Engineer: The target is a DUF6907 domain-containing protein from Streptomyces, and the site is an acidic surface of strands and loops with exposed tryptophans.

The target sequence is: MSMVAPSESIAVSSPTASTSMPSHLVSPVLSAPVPPQPPAPTAPAAPASDPRRWSFVDRHTGRRLEVTCMRGCEVDHSLNAATPSDPDDIWCQIDSTSVCLPINSNGTPESMRVLSATLNVLPFAESIALRAPHVSVEVVQDEWIEGLDPDGLATVIGTLRERLEHLEQMQGRLEVARAEWRASR

The starting minibinder, of 63 residues, is: SEERRKFVRRIERVIRRILPQPNGPRRLLHKLKRIFRRHRVRNPSSFPVRLLRRLIDRFRQFV

Predicted starting complex, target first:
Amino acid sequence: MSMVAPSESIAVSSPTASTSMPSHLVSPVLSAPVPPQPPAPTAPAAPASDPRRWSFVDRHTGRRLEVTCMRGCEVDHSLNAATPSDPDDIWCQIDSTSVCLPINSNGTPESMRVLSATLNVLPFAESIALRAPHVSVEVVQDEWIEGLDPDGLATVIGTLRERLEHLEQMQGRLEVARAEWRASR
Amino acid sequence: SEERRKFVRRIERVIRRILPQPNGPRRLLHKLKRIFRRHRVRNPSSFPVRLLRRLIDRFRQFV
Repeated sequence: MSMVAPSESIAVSSPTASTSMPSHLVSPVLSAPVPPQPPAPTAPAAPASDPRRWSFVDRHTGRRLEVTCMRGCEVDHSLNAATPSDPDDIWCQIDSTSVCLPINSNGTPESMRVLSATLNVLPFAESIALRAPHVSVEVVQDEWIEGLDPDGLATVIGTLRERLEHLEQMQGRLEVARAEWRASR
Repeated sequence: SEERRKFVRRIERVIRRILPQPNGPRRLLHKLKRIFRRHRVRNPSSFPVRLLRRLIDRFRQFV
């Protein structure tokens, strides 16, 4: 592959900021006769576990890389977080529900997905077009228009709308042809 | 199983269509990864995922 490029995107993920409390700046004034301090609390938990923030070990370099999922990501990244992983395999996604049509041009009708779509971010992809949020449209099963930005998606939608209107005209022609055929039997 | 055979035939059709094209192995690898990631999201331990992982690993050696 890959659609995913290695990324120096440690900076792309939100910084792992626990720096809202600089721990090394605790005042030395506390050396005076301060009543016994309780043991320092367990360091404040890193920001309350943000389910969008996670990390994994890059299986090629051994370094830990941080990721912030796009909002709404449906991918369960726990396996990638638990096991050294290829950055190229990190893929945030929101998937649409699918509908199928019976495609029979190769024989018996086979249920195939049509016009499914995914919203994607591949944070370590080599291409900026894939690192930015984008849509991919599966026109018919296994045939994709990938990497659509908003203007590209609008063009696809407009084209499909025009063609649906054309199919409605053909439906009318078919109804007339069927009526004539029945009358001539 | 019939579902496994249908999936194998689907992948065979993809291979036959893409592999003869210019940069066929690279194009095929990309397509297989796309299919793999959709299946992995939905059922990460399924037969499709296992088959696709093997194919992806095999074709990665040629690109």

Analyst: All structures and binding effects here are computed, with no experimental measurement behind them.

Engineer: In binder helix 2, R42 forms a salt bridge with target D95. Does R42K weaken binding?

Analyst: No, predicted binding looks unaffected. Lysine only grazes D95, while binder V41 gains contact with target E74, perhaps compensating. The start remains the running best.

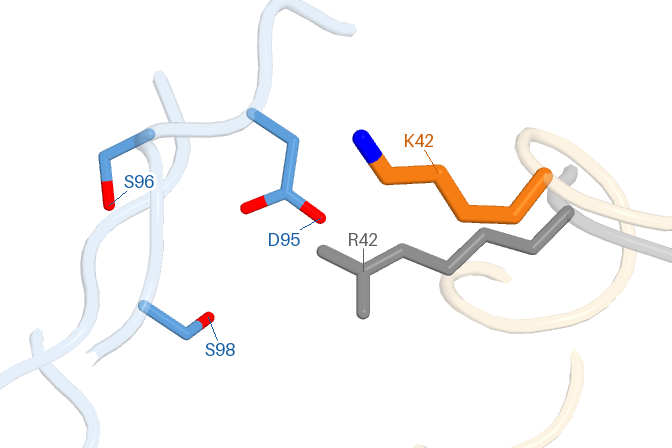
R42K near target D95, S96 and S98, with the old side chain gray, the new one orange and target residues blue. In every panel, a dashed line is a polar contact in that particular model; a bond that most other predictions lack is treated as absent in the text.

Engineer: Binder H30, also in helix 2, rests against target E146 and hydrogen-bonds to it. Will H30W let the binder engage more strongly?

Analyst: No, about as strongly in the predictions. Tryptophan keeps E146 and reaches target W91, L122 and L130, but the binder shifts and loses contacts at target D142 and E143, possibly cancelling the gain. H30 stays.

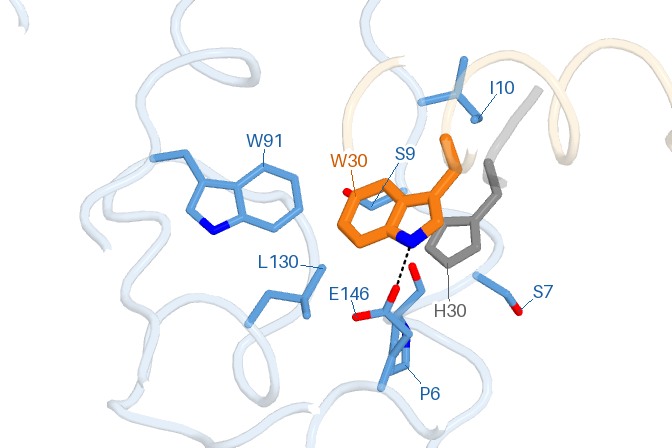
H30W near target W91, L130 and E146.

Engineer: R13 in binder helix 1 pairs with target E110, and I35 in helix 2 touches target D142. Would R13E+I35R hurt how the binder sticks?

Analyst: Yes, it's predicted to hurt, and no reliable placement emerges. Glutamate may repel E110, or arginine may fit poorly in a hydrophobic position. The effects aren't separable, and neither swap is kept.

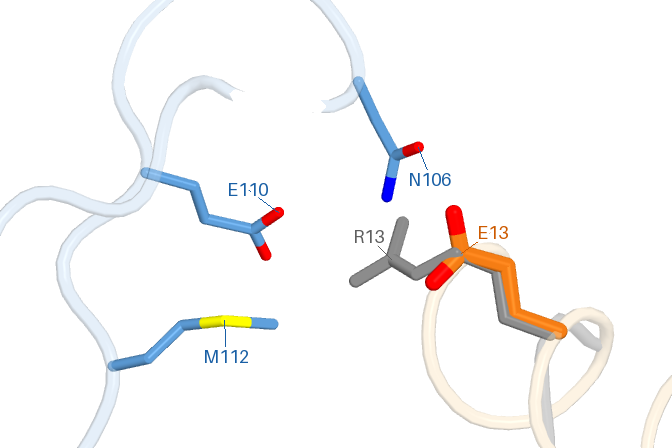
R13E, overlaid on the earlier pose, near target N106, E110 and M112.

Engineer: Binder R34, in helix 2, lies against target W144 and hydrogen-bonds to T118. Does R34Q weaken binding?

Analyst: Yes, predicted binding falls, and the docking becomes uncertain. Shorter, polar glutamine probably covers the tryptophan less well than arginine's long carbon stem. The start is still the running best.

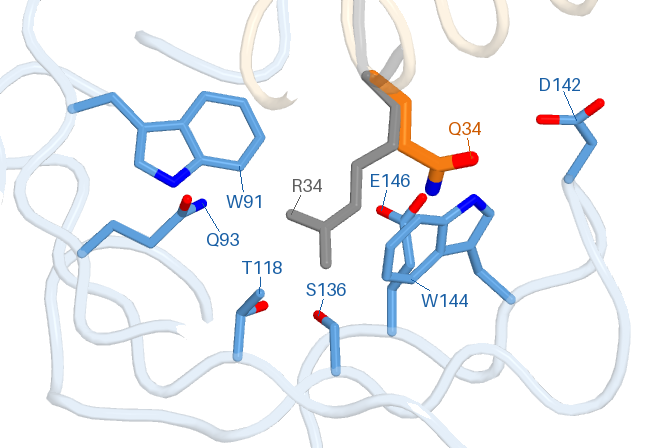
R34Q, overlaid on the earlier pose, near target T118, W144 and E146.

Engineer: Binder R17 pairs with target E143, while binder R37 touches target W91 and hydrogen-bonds to the D88 backbone. Will R17A+R37K strengthen engagement?

Analyst: No, it should be about as strong. Alanine loses the salt bridge and lysine merely brushes W91, but in the shifted pose binder R38 picks up target W91, T118 and S136, which may compensate. Neither swap carries forward.

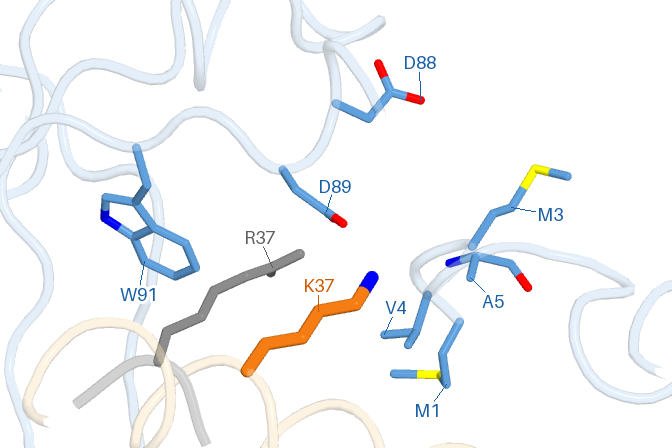
R37K near target D88, D89 and W91.

Engineer: Binder R40, late in helix 2, hydrogen-bonds to the backbone of target D89. Would R40Y hurt binding?

Analyst: No, it should actually help a great deal. Tyrosine nestles against target V75, L79 and W91 and hydrogen-bonds to the D76 backbone, while binder F36 also reaches W91. A ring with a polar tip seems well suited to this hydrophobic patch edged by backbone. This variant becomes the running best.

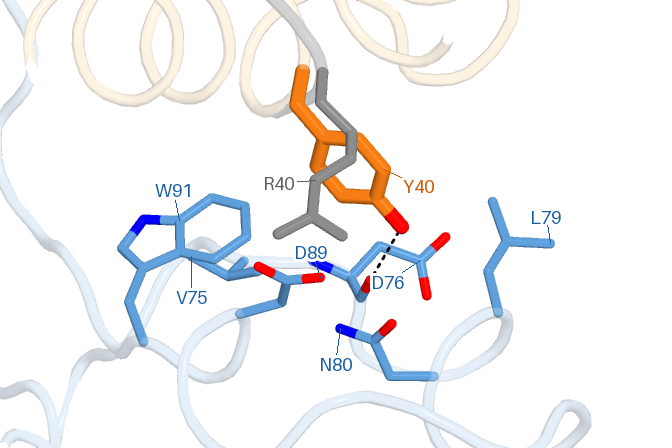
R40Y near target V75, D76, L79 and W91.

Engineer: Binder R34 now touches target W144 and forms a salt bridge with E146, and binder Y40 occupies that patch. Does R34E+Y40F weaken binding?

Analyst: Yes, it's expected to. Glutamate sits near the like-charged E146, and phenylalanine, lacking the hydroxyl, retains only W91 as the pose shifts. Either could explain the decline, and both are dropped.

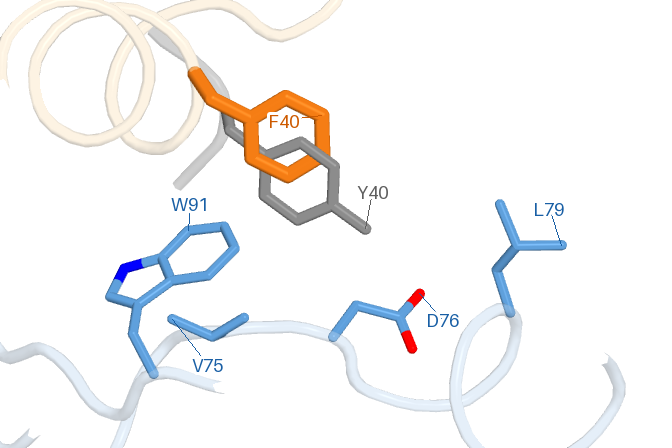
Y40F near target V75, D76, L79 and W91.

Engineer: Next along helix 2, binder V41 only skims target E74, V75, W91 and Q93. Will V41R make the binder engage more strongly?

Analyst: No, less strongly, as modelled. Arginine pairs with E74, hydrogen-bonds to Q93 and touches target V75 and D95, but the binder moves and its Y40 loses V75. The larger side chain may crowd the tyrosine, and V41 stays.

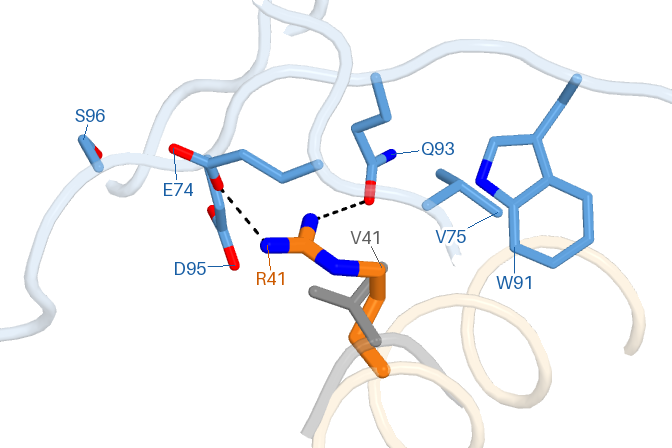
V41R near target E74, V75, Q93 and D95.

Engineer: Binder V14, in helix 1, grazes target D142, and binder R34 still contacts target W144 and E146. Would V14I+R34M hurt how it sticks?

Analyst: No, it's predicted to help greatly, giving a new running best. Isoleucine settles against D142, and methionine covers W144 and E146 without the salt bridge. The pose adjusts, with binder R38 pairing with target D95 and binder R42 hydrogen-bonding to the backbone of target S96. Better nonpolar fit is plausible, though neither swap can take sole credit.

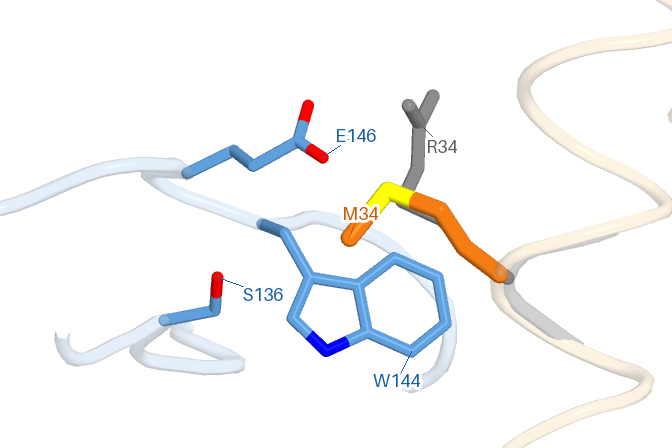
R34M near target S136, W144 and E146.

Engineer: R10 in binder helix 1 now pairs with target E110, while D57 in helix 3 has no lasting target contact. Does R10Y+D57K weaken binding?

Analyst: Yes, in the predictions it does. Tyrosine touches and hydrogen-bonds to target D142, but binder I14 loses that residue, and binder K31 loses target E143 and W144. The rearrangement may cost more than it gains, though D57K could contribute. Both are set aside.

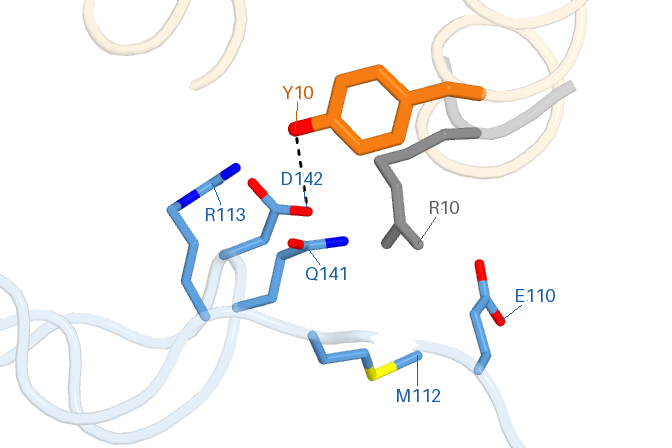
R10Y near target E110, Q141 and D142.

Engineer: Binder M34 covers target W144 and E146, and binder Y40 meets target V75, D76 and W91. Will M34E+Y40A strengthen engagement?

Analyst: No, predicted engagement is far weaker, with no dependable bound arrangement. Placing an acid beside E146 while removing the tyrosine ring probably undermines both patches. The running best is unchanged.

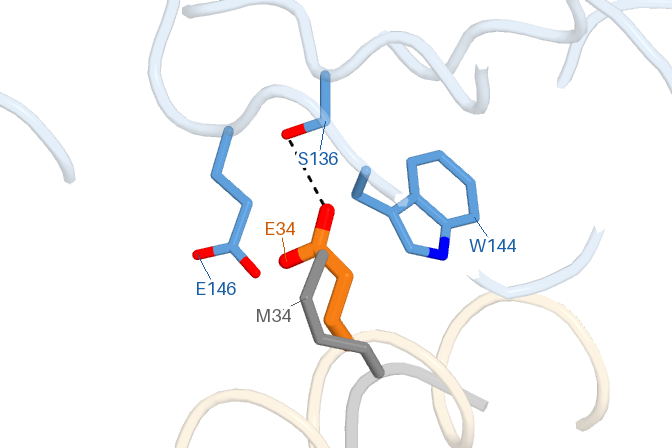
M34E near target S136, W144 and E146.

Engineer: Binder V49, in helix 3, makes no consistent target contact. Would V49A hurt binding?

Analyst: No, no real effect is expected. The pose shifts and binder V41 meets target W91, but alanine also stays off the interface, which likely explains the tolerance. V49 is retained.

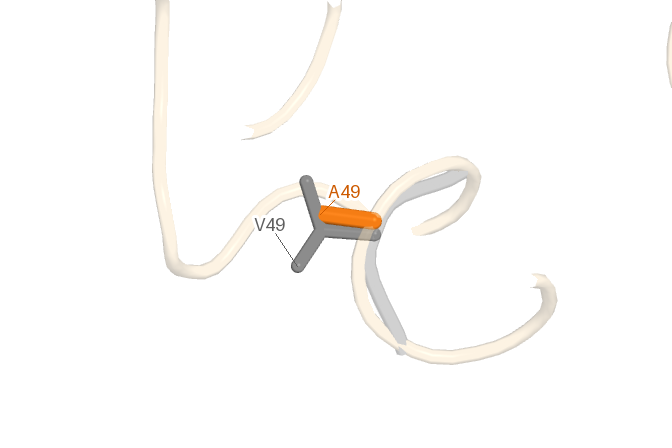
V49A, with the old binder overlaid on the new pose and no target residue close enough to draw.

Engineer: Binder R60, also in helix 3, pairs with target D89 but sits near the positive target R59. Does R60Q weaken binding?

Analyst: Yes, computed binding is weaker. Glutamine holds no stable contact, and binder F36 slips off target W91. The salt bridge apparently outweighs the nearby repulsion, so R60 stays.

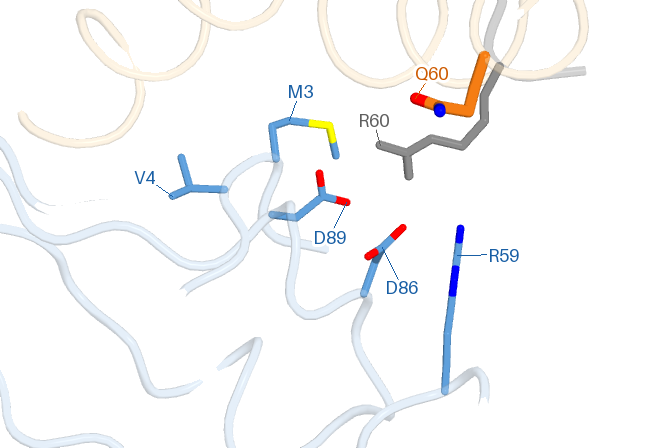
R60Q near target R59, D86 and D89.

Engineer: Binder R37, in helix 2, leans on target W91. Will R37Y let the binder engage more strongly?

Analyst: No, less strongly, by prediction. Tyrosine keeps W91, adds target V4 and V75, and hydrogen-bonds to target N80 and the D89 backbone. However, binder K31 loses target E143 and W144, and binder I35 loses target D142. The local gain seems to pull the helix out of position, and the swap is dropped.

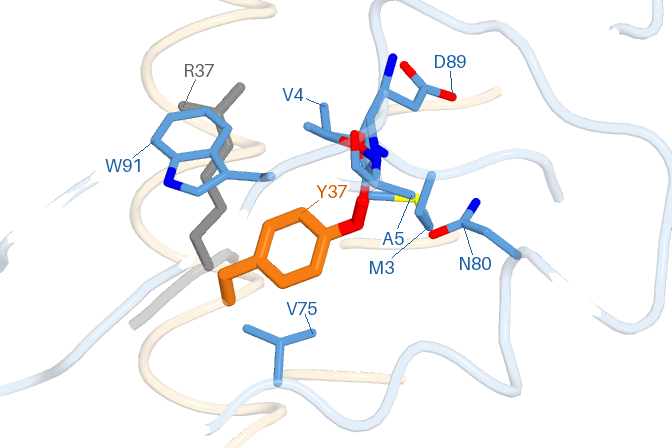
R37Y near target V4, V75, N80, D89 and W91.

Engineer: Binder R38, in helix 2, pairs with target D95 and E138, hydrogen-bonds to S116 and presses against the positive R113. Binder F59 has no regular target contact. Would R38W+F59L hurt how it sticks?

Analyst: No, it should help, and this variant becomes the running best. In a shifted pose, tryptophan lies against target R113, while leucine stays off the interface. Facing that cation with a ring instead of another cation may repay the lost salt bridges, but F59L could also matter.

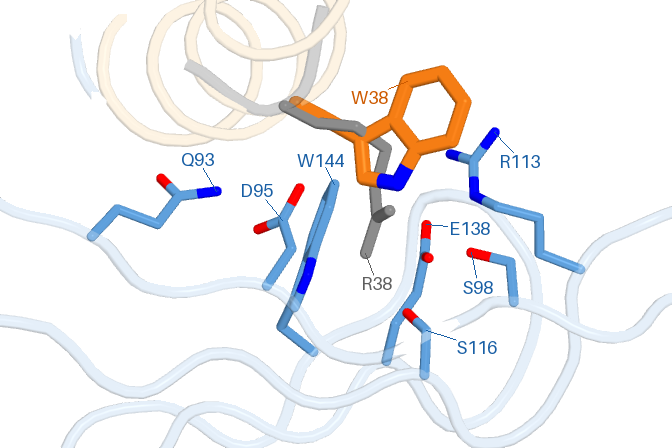
R38W near target D95, R113, S116 and E138.

Engineer: Which design is best overall?

Analyst: The one carrying V14I+R34M+R38W+R40Y+F59L. It is predicted to bind far better than the start, with a confidently modelled interface.

Its sequence is: SEERRKFVRRIERIIRRILPQPNGPRRLLHKLKMIFRWHYVRNPSSFPVRLLRRLIDRLRQFV

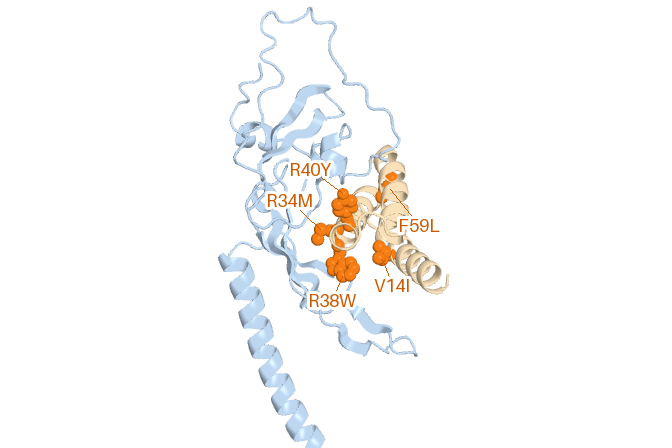
The final complex, with the target pale blue, the binder pale orange and side chains that differ from the start as orange spheres.

Engineer: What does this target want from a binder?

Analyst: The predictions favor aromatic and nonpolar side chains along helix 2, despite the site's acidity. The clearest case is binder Y40, with its ring against target V75 and W91 and a hydrogen bond to the D76 backbone. Binder M34 on target W144, binder I14 on target D142 and binder W38 on target R113 are also favored, although each comes from a paired swap. Around them, positive binder residues meet target acids, notably K31 with E143 and R60 with D89.

The predictions disfavor glutamine at binder position 34, and variants that put an acid there while removing Y40. They also disfavor tyrosine at 37 and arginine at 41, where added contacts come at the expense of established ones.